Student: The target is an ArsR/SmtB family metalloregulator transcription factor from Aggregatilinea.

Target sequence: MPTTPLTLSDPHPASAARRTSCSSRDTTLHLTADEADRFAALSKTLGHPVRVQIVDLLSRYGGDVCVCDIERHFDLTQPTISHHLKVLREAGLIDAEQRGLWIYYQLRPGTLDGLRDWLDHLK

Starting minibinder: NLEGMSLAELYELALEASSDLFYRIVSAIDSGASPEEIERLREERRKTQEEFARLIEEAEAAQ

Co-folded model of the target and the binder:
Amino acid sequence: MPTTPLTLSDPHPASAARRTSCSSRDTTLHLTADEADRFAALSKTLGHPVRVQIVDLLSRYGGDVCVCDIERHFDLTQPTISHHLKVLREAGLIDAEQRGLWIYYQLRPGTLDGLRDWLDHLK
Amino acid sequence: NLEGMSLAELYELALEASSDLFYRIVSAIDSGASPEEIERLREERRKTQEEFARLIEEAEAAQ
């Protein structure tokens, strides 16, 4: 079930546009609202140690990892695993492939690139 | 083919056999084994999983 959508009320004060007098340089470059929403959602998704560990496992062995492997590796019950995988999948971080009775997972490439690049800028 | 096994016993054997092969694949990847050796292990796992899936389906149908 989806949580409440991100409804960031952005009560930015009405600052005079003329306060930034340099018209030939846009030095106020910053995250767009969409980027901030995306990075916040990804950060929330990764805000659980089990999900961090699942992402790390899939980064190393994706395509060879089924749900049974996750259960045994982390000593987690199937309902707990299903919950975390659902959260990761709905955030667009992982893809599932069913092979008979087994479901395999892998990371979706590129989905964390923007967050990684932004975090590097914060150093 | 294991006659007389319960459905629960078949699931447990399937998990054990698949997990053994998973860790063999992990070990091969981590040690830098050839792509051919890794694919051989993947094929062995696939065949094992398919065989247990068939046995489980047959046991469910007999219920």

Tutor: Every structure and binding effect we discuss is a computational prediction, not a measurement.

Student: The first trial makes S19D and Y23T in the binder's first helix. S19 hydrogen-bonds and packs with the target's R72, and Y23 hydrogen-bonds to the target's H73. Could these mutations weaken the interaction?

Tutor: Yes, they likely weaken it greatly. No reliable bound arrangement emerges, so the start remains our working design. Aspartate might be repelled by the target's nearby D69, but either mutation could be responsible.

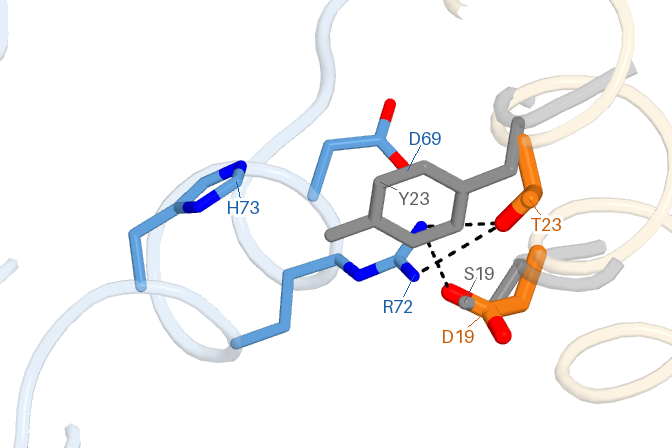
S19D and Y23T near the target's D69, R72 and H73, with old side chains gray, new ones orange and target residues blue. Only one of the repeated predictions is pictured each time, with dashes for its possible hydrogen bonds; the text counts only contacts that most of the models share.

Student: Next come L15Q and Y23L. L15, also in the first helix, rests against the target's C68, while Y23 has its bond to H73. Assess whether this pair damages binding.

Tutor: It doesn't; predicted binding improves, and this becomes the working design. Q15 still meets C68, while L23 makes no lasting target contact. The binder also loses S19's hydrogen bond to R72 and Q49's packing against the target's Y104. These contacts don't explain the gain, but the bond to H73 appears dispensable.

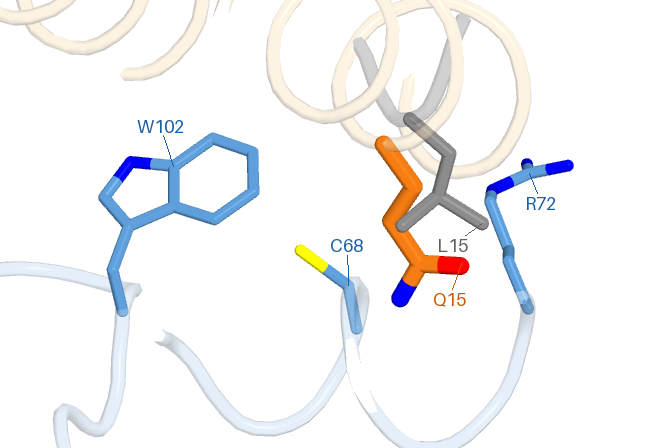
L15Q with the target's C68, R72 and W102.

Student: S19 now only grazes the target's D69 and R72. Is S19W worth pursuing for binding?

Tutor: Not for binding, which is predicted to be about unchanged, so serine stays. Tryptophan lies against the target's D69, R72 and H73. The binder's Q49 regains its packing on Y104, but Q15 leaves C68. There seems to be room for a large ring, though filling it brings no net benefit.

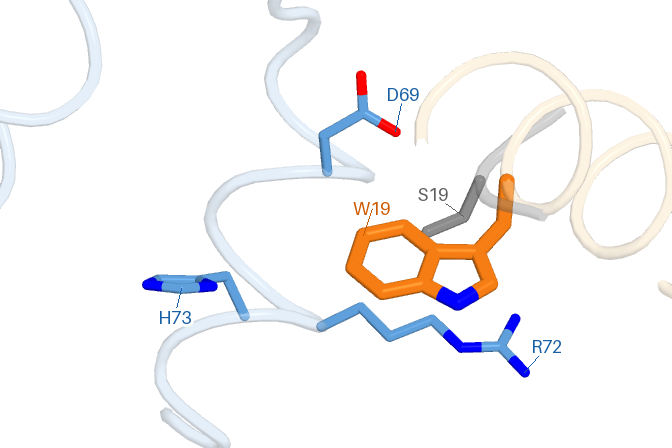
S19W with the target's D69, R72 and H73.

Student: In the first helix, A14 touches the target's W102, and I29 touches its Y61. Which better describes the A14R, I29V variant: a stronger binder than the working design, or a weaker one?

Tutor: A far weaker one, by prediction, with no dependable placement on the target. We keep neither. A long, charged arginine may fit poorly beside W102, or the shorter valine may cover Y61 less well.

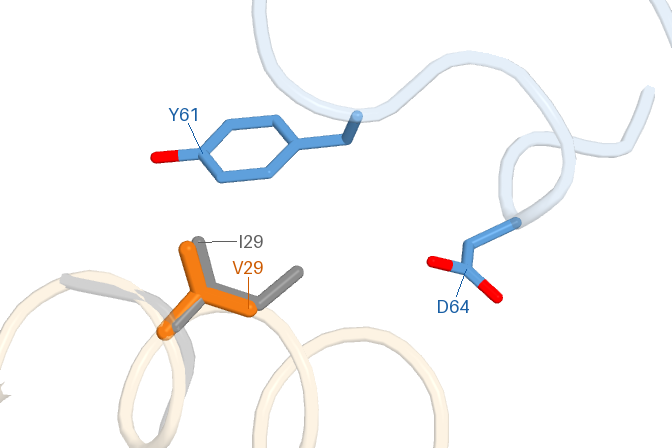
I29V laid onto the earlier design's pose, with the target's Y61 and D64.

Student: The binder's D30 packs and hydrogen-bonds with the target's Y61. R45, in the second helix, bonds to the backbone of the target's D64 and forms a salt bridge with D69. Could D30I with R45W weaken the interaction?

Tutor: Yes, it likely weakens it severely, and both are dropped. The complex can't be modelled with confidence. Isoleucine's side chain cannot hydrogen-bond, and tryptophan has no positive charge to offer D69, so either loss could matter.

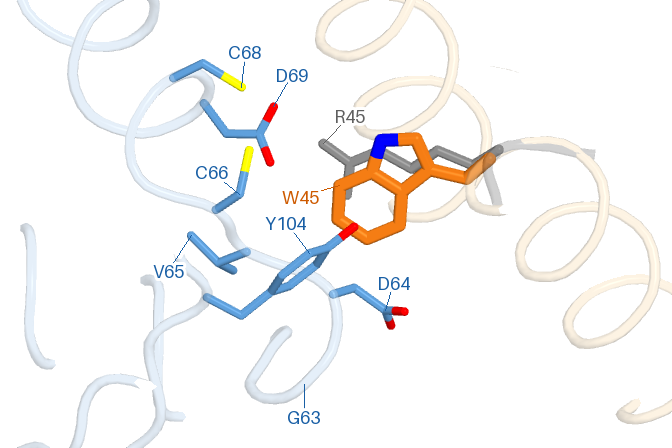
R45W laid onto the earlier design's pose, with target residues including D64, D69 and Y104.

Student: E3 sits in a binder loop with no consistent target contact, and Q15 lies against the target's C68. Assess whether E3S with Q15F damages binding.

Tutor: It doesn't; predicted binding is stable, and the working design stands. S3 stays uninvolved, while F15 reaches both C68 and the target's W102. The binder's Y11 picks up the target's L101 as its I56 lets go, so gains and losses may cancel.

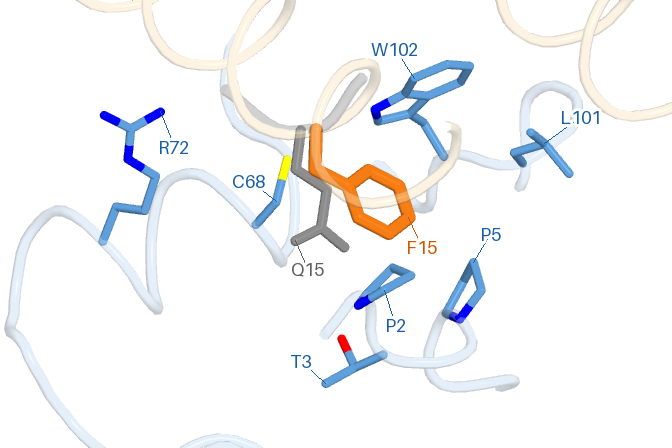
Q15F with target residues including C68, L101 and W102.

Student: Back to the binder's S19, which just brushes the target's D69 and R72. Is S19H worth pursuing?

Tutor: Yes, it is predicted to bind better, and it joins the working design. Histidine packs against both residues and hydrogen-bonds to D69, while the binder's Q49 again leans on the target's Y104. Tryptophan added similar packing without that bond or any gain, so a well-placed polar ring probably suits this charged patch.

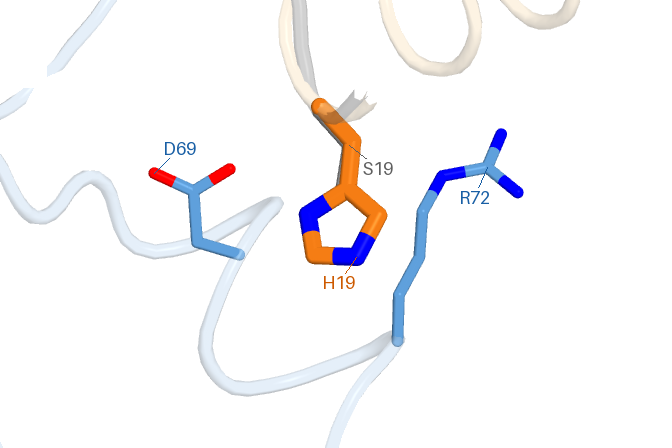
S19H with the target's D69 and R72.

Student: Now A14I and H19F. A14 meets the target's W102, and H19 has the contacts you just described. Is this variant a stronger binder than the working design, or a weaker one?

Tutor: A weaker one, as computed, so A14 and H19 stay. I14 still touches W102, and F19 packs on the target's D69 and R72 but cannot hydrogen-bond. The binder's E16 gains a salt bridge to R72, and I56 loses the target's L101. The missing hydrogen bond is a plausible cause, though extra bulk at 14 may contribute.

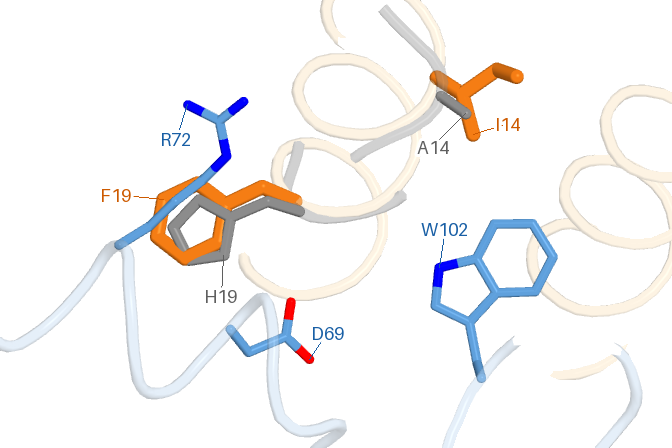
H19F and A14I with the target's D69, R72 and W102.

Student: I25, in the first helix, packs on the target's D64. Q49, in the second, packs against the target's strand residues W102 and Y104 and hydrogen-bonds to Y104. Could I25R with Q49H weaken the interaction?

Tutor: Yes, it likely weakens it a great deal, and neither is kept. H49 retains glutamine's contacts, and R25 bonds to the backbone of the target's G63 and D64, while the binder's F22 comes away from D64. Arginine may disturb the packing around that loop, but the contacts don't readily explain so large a drop.

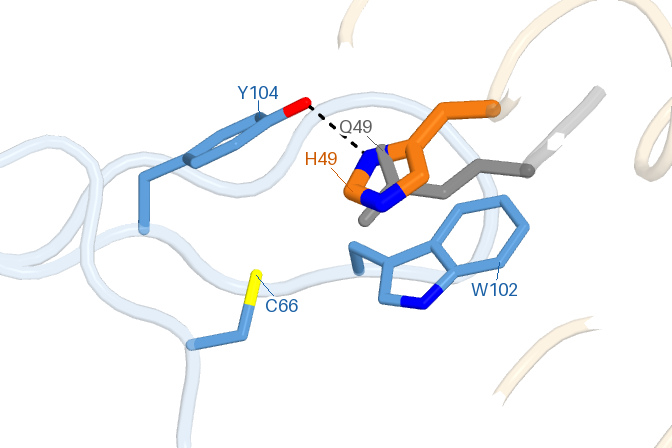
Q49H with the target's C66, W102 and Y104.

Student: V26, in the first helix, touches the target's Y61, and A53, in the second, touches its loop residue L101. Assess whether V26A with A53D damages binding.

Tutor: It doesn't; modelled binding improves, and both enter the working design. A26 still touches Y61. D53 keeps the packing and adds hydrogen bonds to L101's backbone and the target's W102. The binder's S18 now meets W102, and F22 reaches Y61. Aspartate may anchor the loop while alanine lets the helix settle closer, but we can't divide the credit.

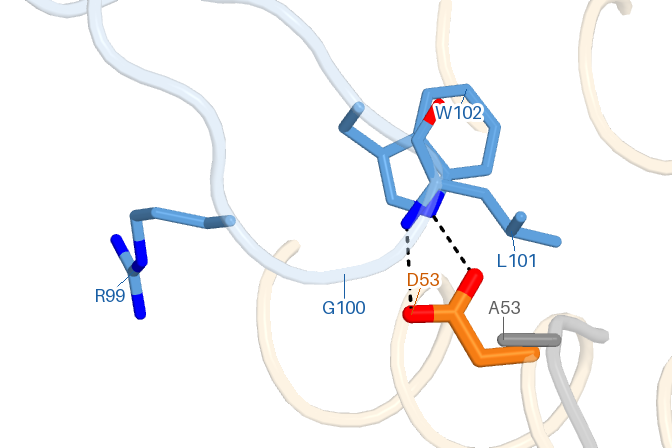
A53D with the target's R99, G100, L101 and W102.

Student: The binder's R45 holds the target's D64 backbone and D69, and Q49 engages its W102 and Y104. Is the R45Y, Q49M variant worth pursuing?

Tutor: No, it is predicted to bind far worse, so we discard it. Y45 only packs on Y104 and M49 only on W102, leaving none of their polar bonds. The binder's Y11 and Q15 reach W102, and S18 trades W102 for a bond to D69. H19 stops packing on D69, and E12 loses a salt bridge to the target's R72. The new packing apparently cannot replace the polar network.

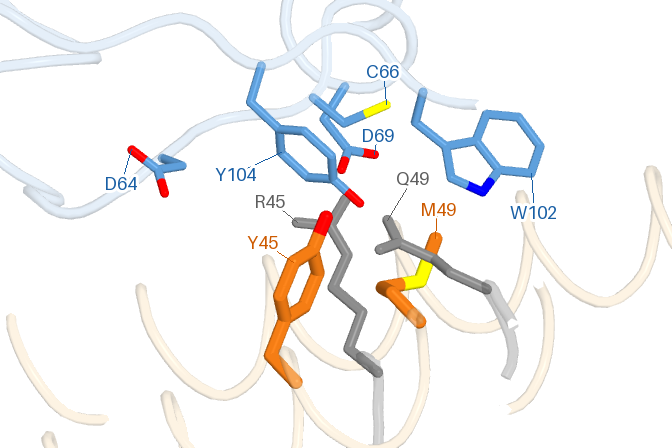
R45Y and Q49M with the target's D64, C66, D69, W102 and Y104.

Student: E16, in the first helix, only skims the target's R72, while R45 bonds to D64 and D69. Does E16I with R45F make a stronger binder or a weaker one?

Tutor: A much weaker one, going by the prediction, and it is set aside. No convincing complex forms. I suspect R45F, since phenylalanine can make neither of arginine's bonds, but it isn't tested alone.

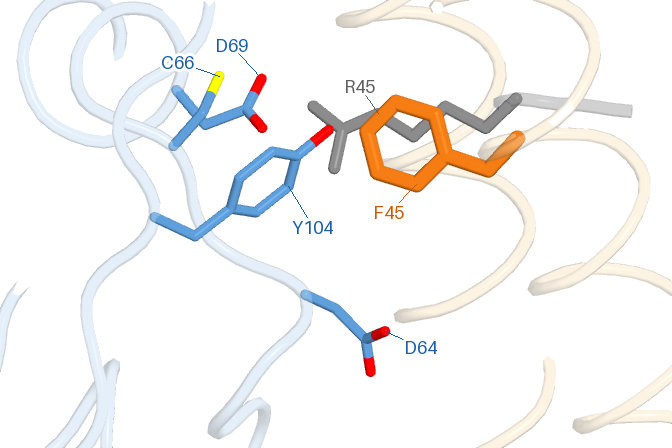
R45F with the target's D64, C66, D69 and Y104.

Student: Could E16W alone weaken the interaction, given the binder's glancing contact with the target's R72 there?

Tutor: Unlikely; it should stay similar, and we keep E16. Tryptophan hardly reaches R72 either. This position seems tolerant, which points further toward R45F as the trouble in the previous trial.

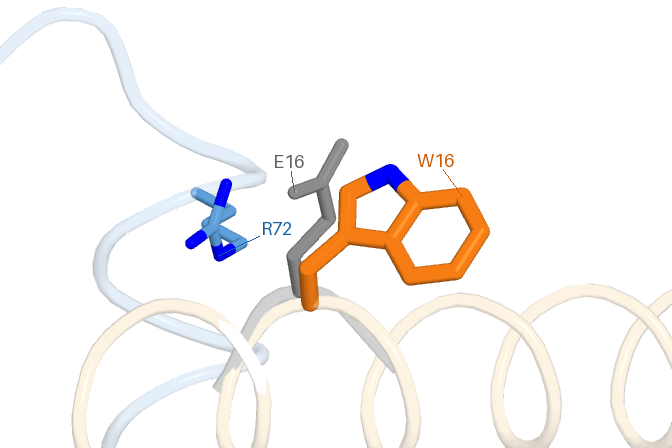
E16W with the target's R72.

Student: Next are R45W and D53H. R45 bonds to the target's D64 and D69, and D53 to its L101 backbone and W102. Assess whether they damage binding.

Tutor: They do; predicted binding suffers badly, with no trustworthy bound structure, so neither is adopted. Both of the binder's polar anchors are replaced at once. Every variant with an aromatic residue at 45 has fared far worse, which implicates losing arginine, although each carried another mutation too.

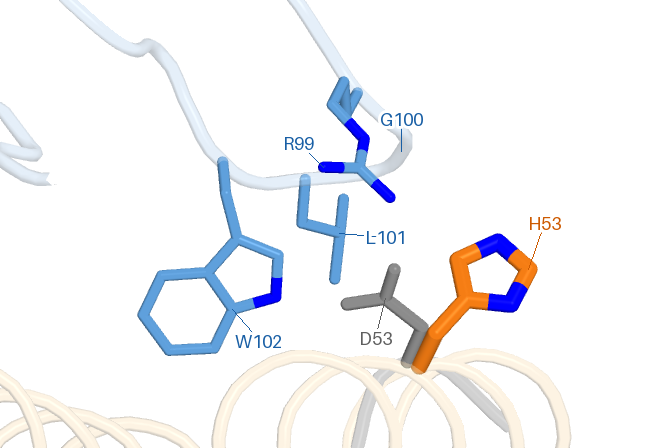
D53H laid onto the earlier design's pose, with the target's R99, G100, L101 and W102.

Student: E12, in the first helix, forms a salt bridge with the target's R72. Is E12W worth pursuing?

Tutor: Not for binding; the prediction is essentially unchanged, and E12 stays. Tryptophan scarcely contacts R72, but the binder's E16, one helical turn along, takes over the salt bridge and may compensate.

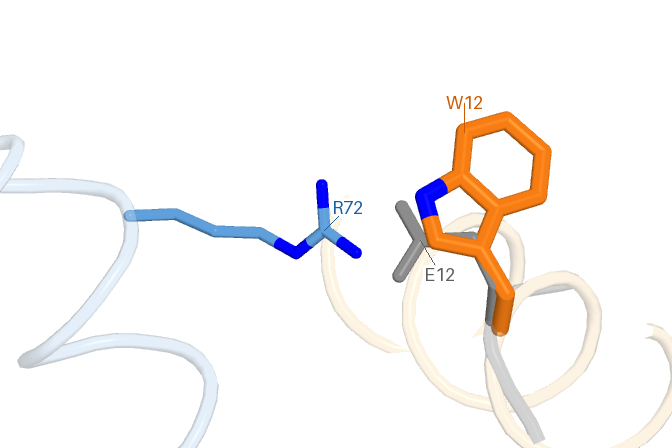
E12W with the target's R72.

Student: The binder's E16 lies at the fringe of the target's R72, and I29 packs on its Y61. Is the E16K, I29L variant a stronger binder or a weaker one?

Tutor: Neither; it is expected to bind about equivalently, so the working design holds. K16 remains marginal to R72, probably too loosely engaged for the reversed charge to matter. L29 packs on Y61, as suits a similarly sized hydrophobic side chain.

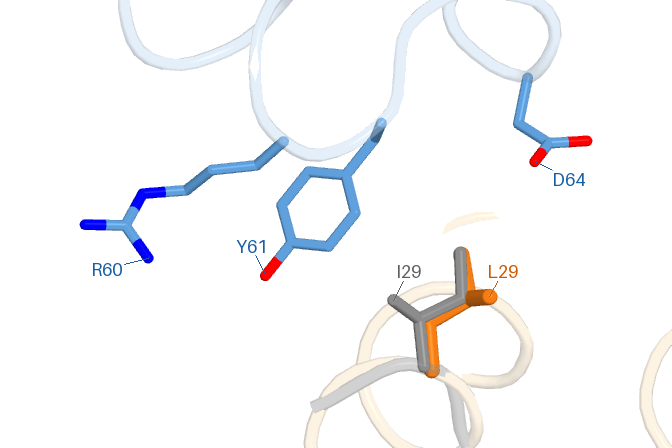
I29L with the target's R60, Y61 and D64.

Student: Which design is best overall?

Tutor: The one carrying L15Q, S19H, Y23L, V26A and A53D. It is predicted to bind far better than the start, with a confidently modelled interface.

Final sequence: NLEGMSLAELYELAQEASHDLFLRIASAIDSGASPEEIERLREERRKTQEEFDRLIEEAEAAQ

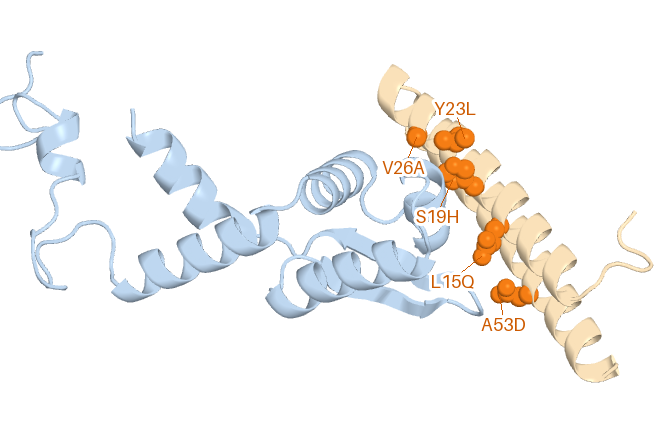
The final complex, with the target pale blue, the binder pale orange and side chains that differ from the start as orange spheres.

Student: What does this target want from a binder?

Tutor: At the target's acidic D64 and D69, the predictions favor polar partners: the binder's R42 pairing with D64, R45 bridging D64's backbone and D69, and H19 hydrogen-bonding to D69. Only histidine's benefit is isolated by a single mutation.

Around the target's L101, W102 and Y104, they favor hydrogen bonding from the binder's Q49 and D53, with packing from I56 and the small A14 and S18. Across the target's Y61 and neighboring loop, the best design uses hydrophobic F22, I25, A26 and I29, plus a hydrogen bond from D30. Leucine also seems acceptable at 29.

The predictions argue most consistently against aromatic replacements for R45. More tentatively, since the mutations came in pairs, they disfavor larger residues at 14, aspartate or phenylalanine at 19, and the I25R, Q49H combination. Large rings at binder positions 12, 15 and 16 are tolerated but bring no predicted gain.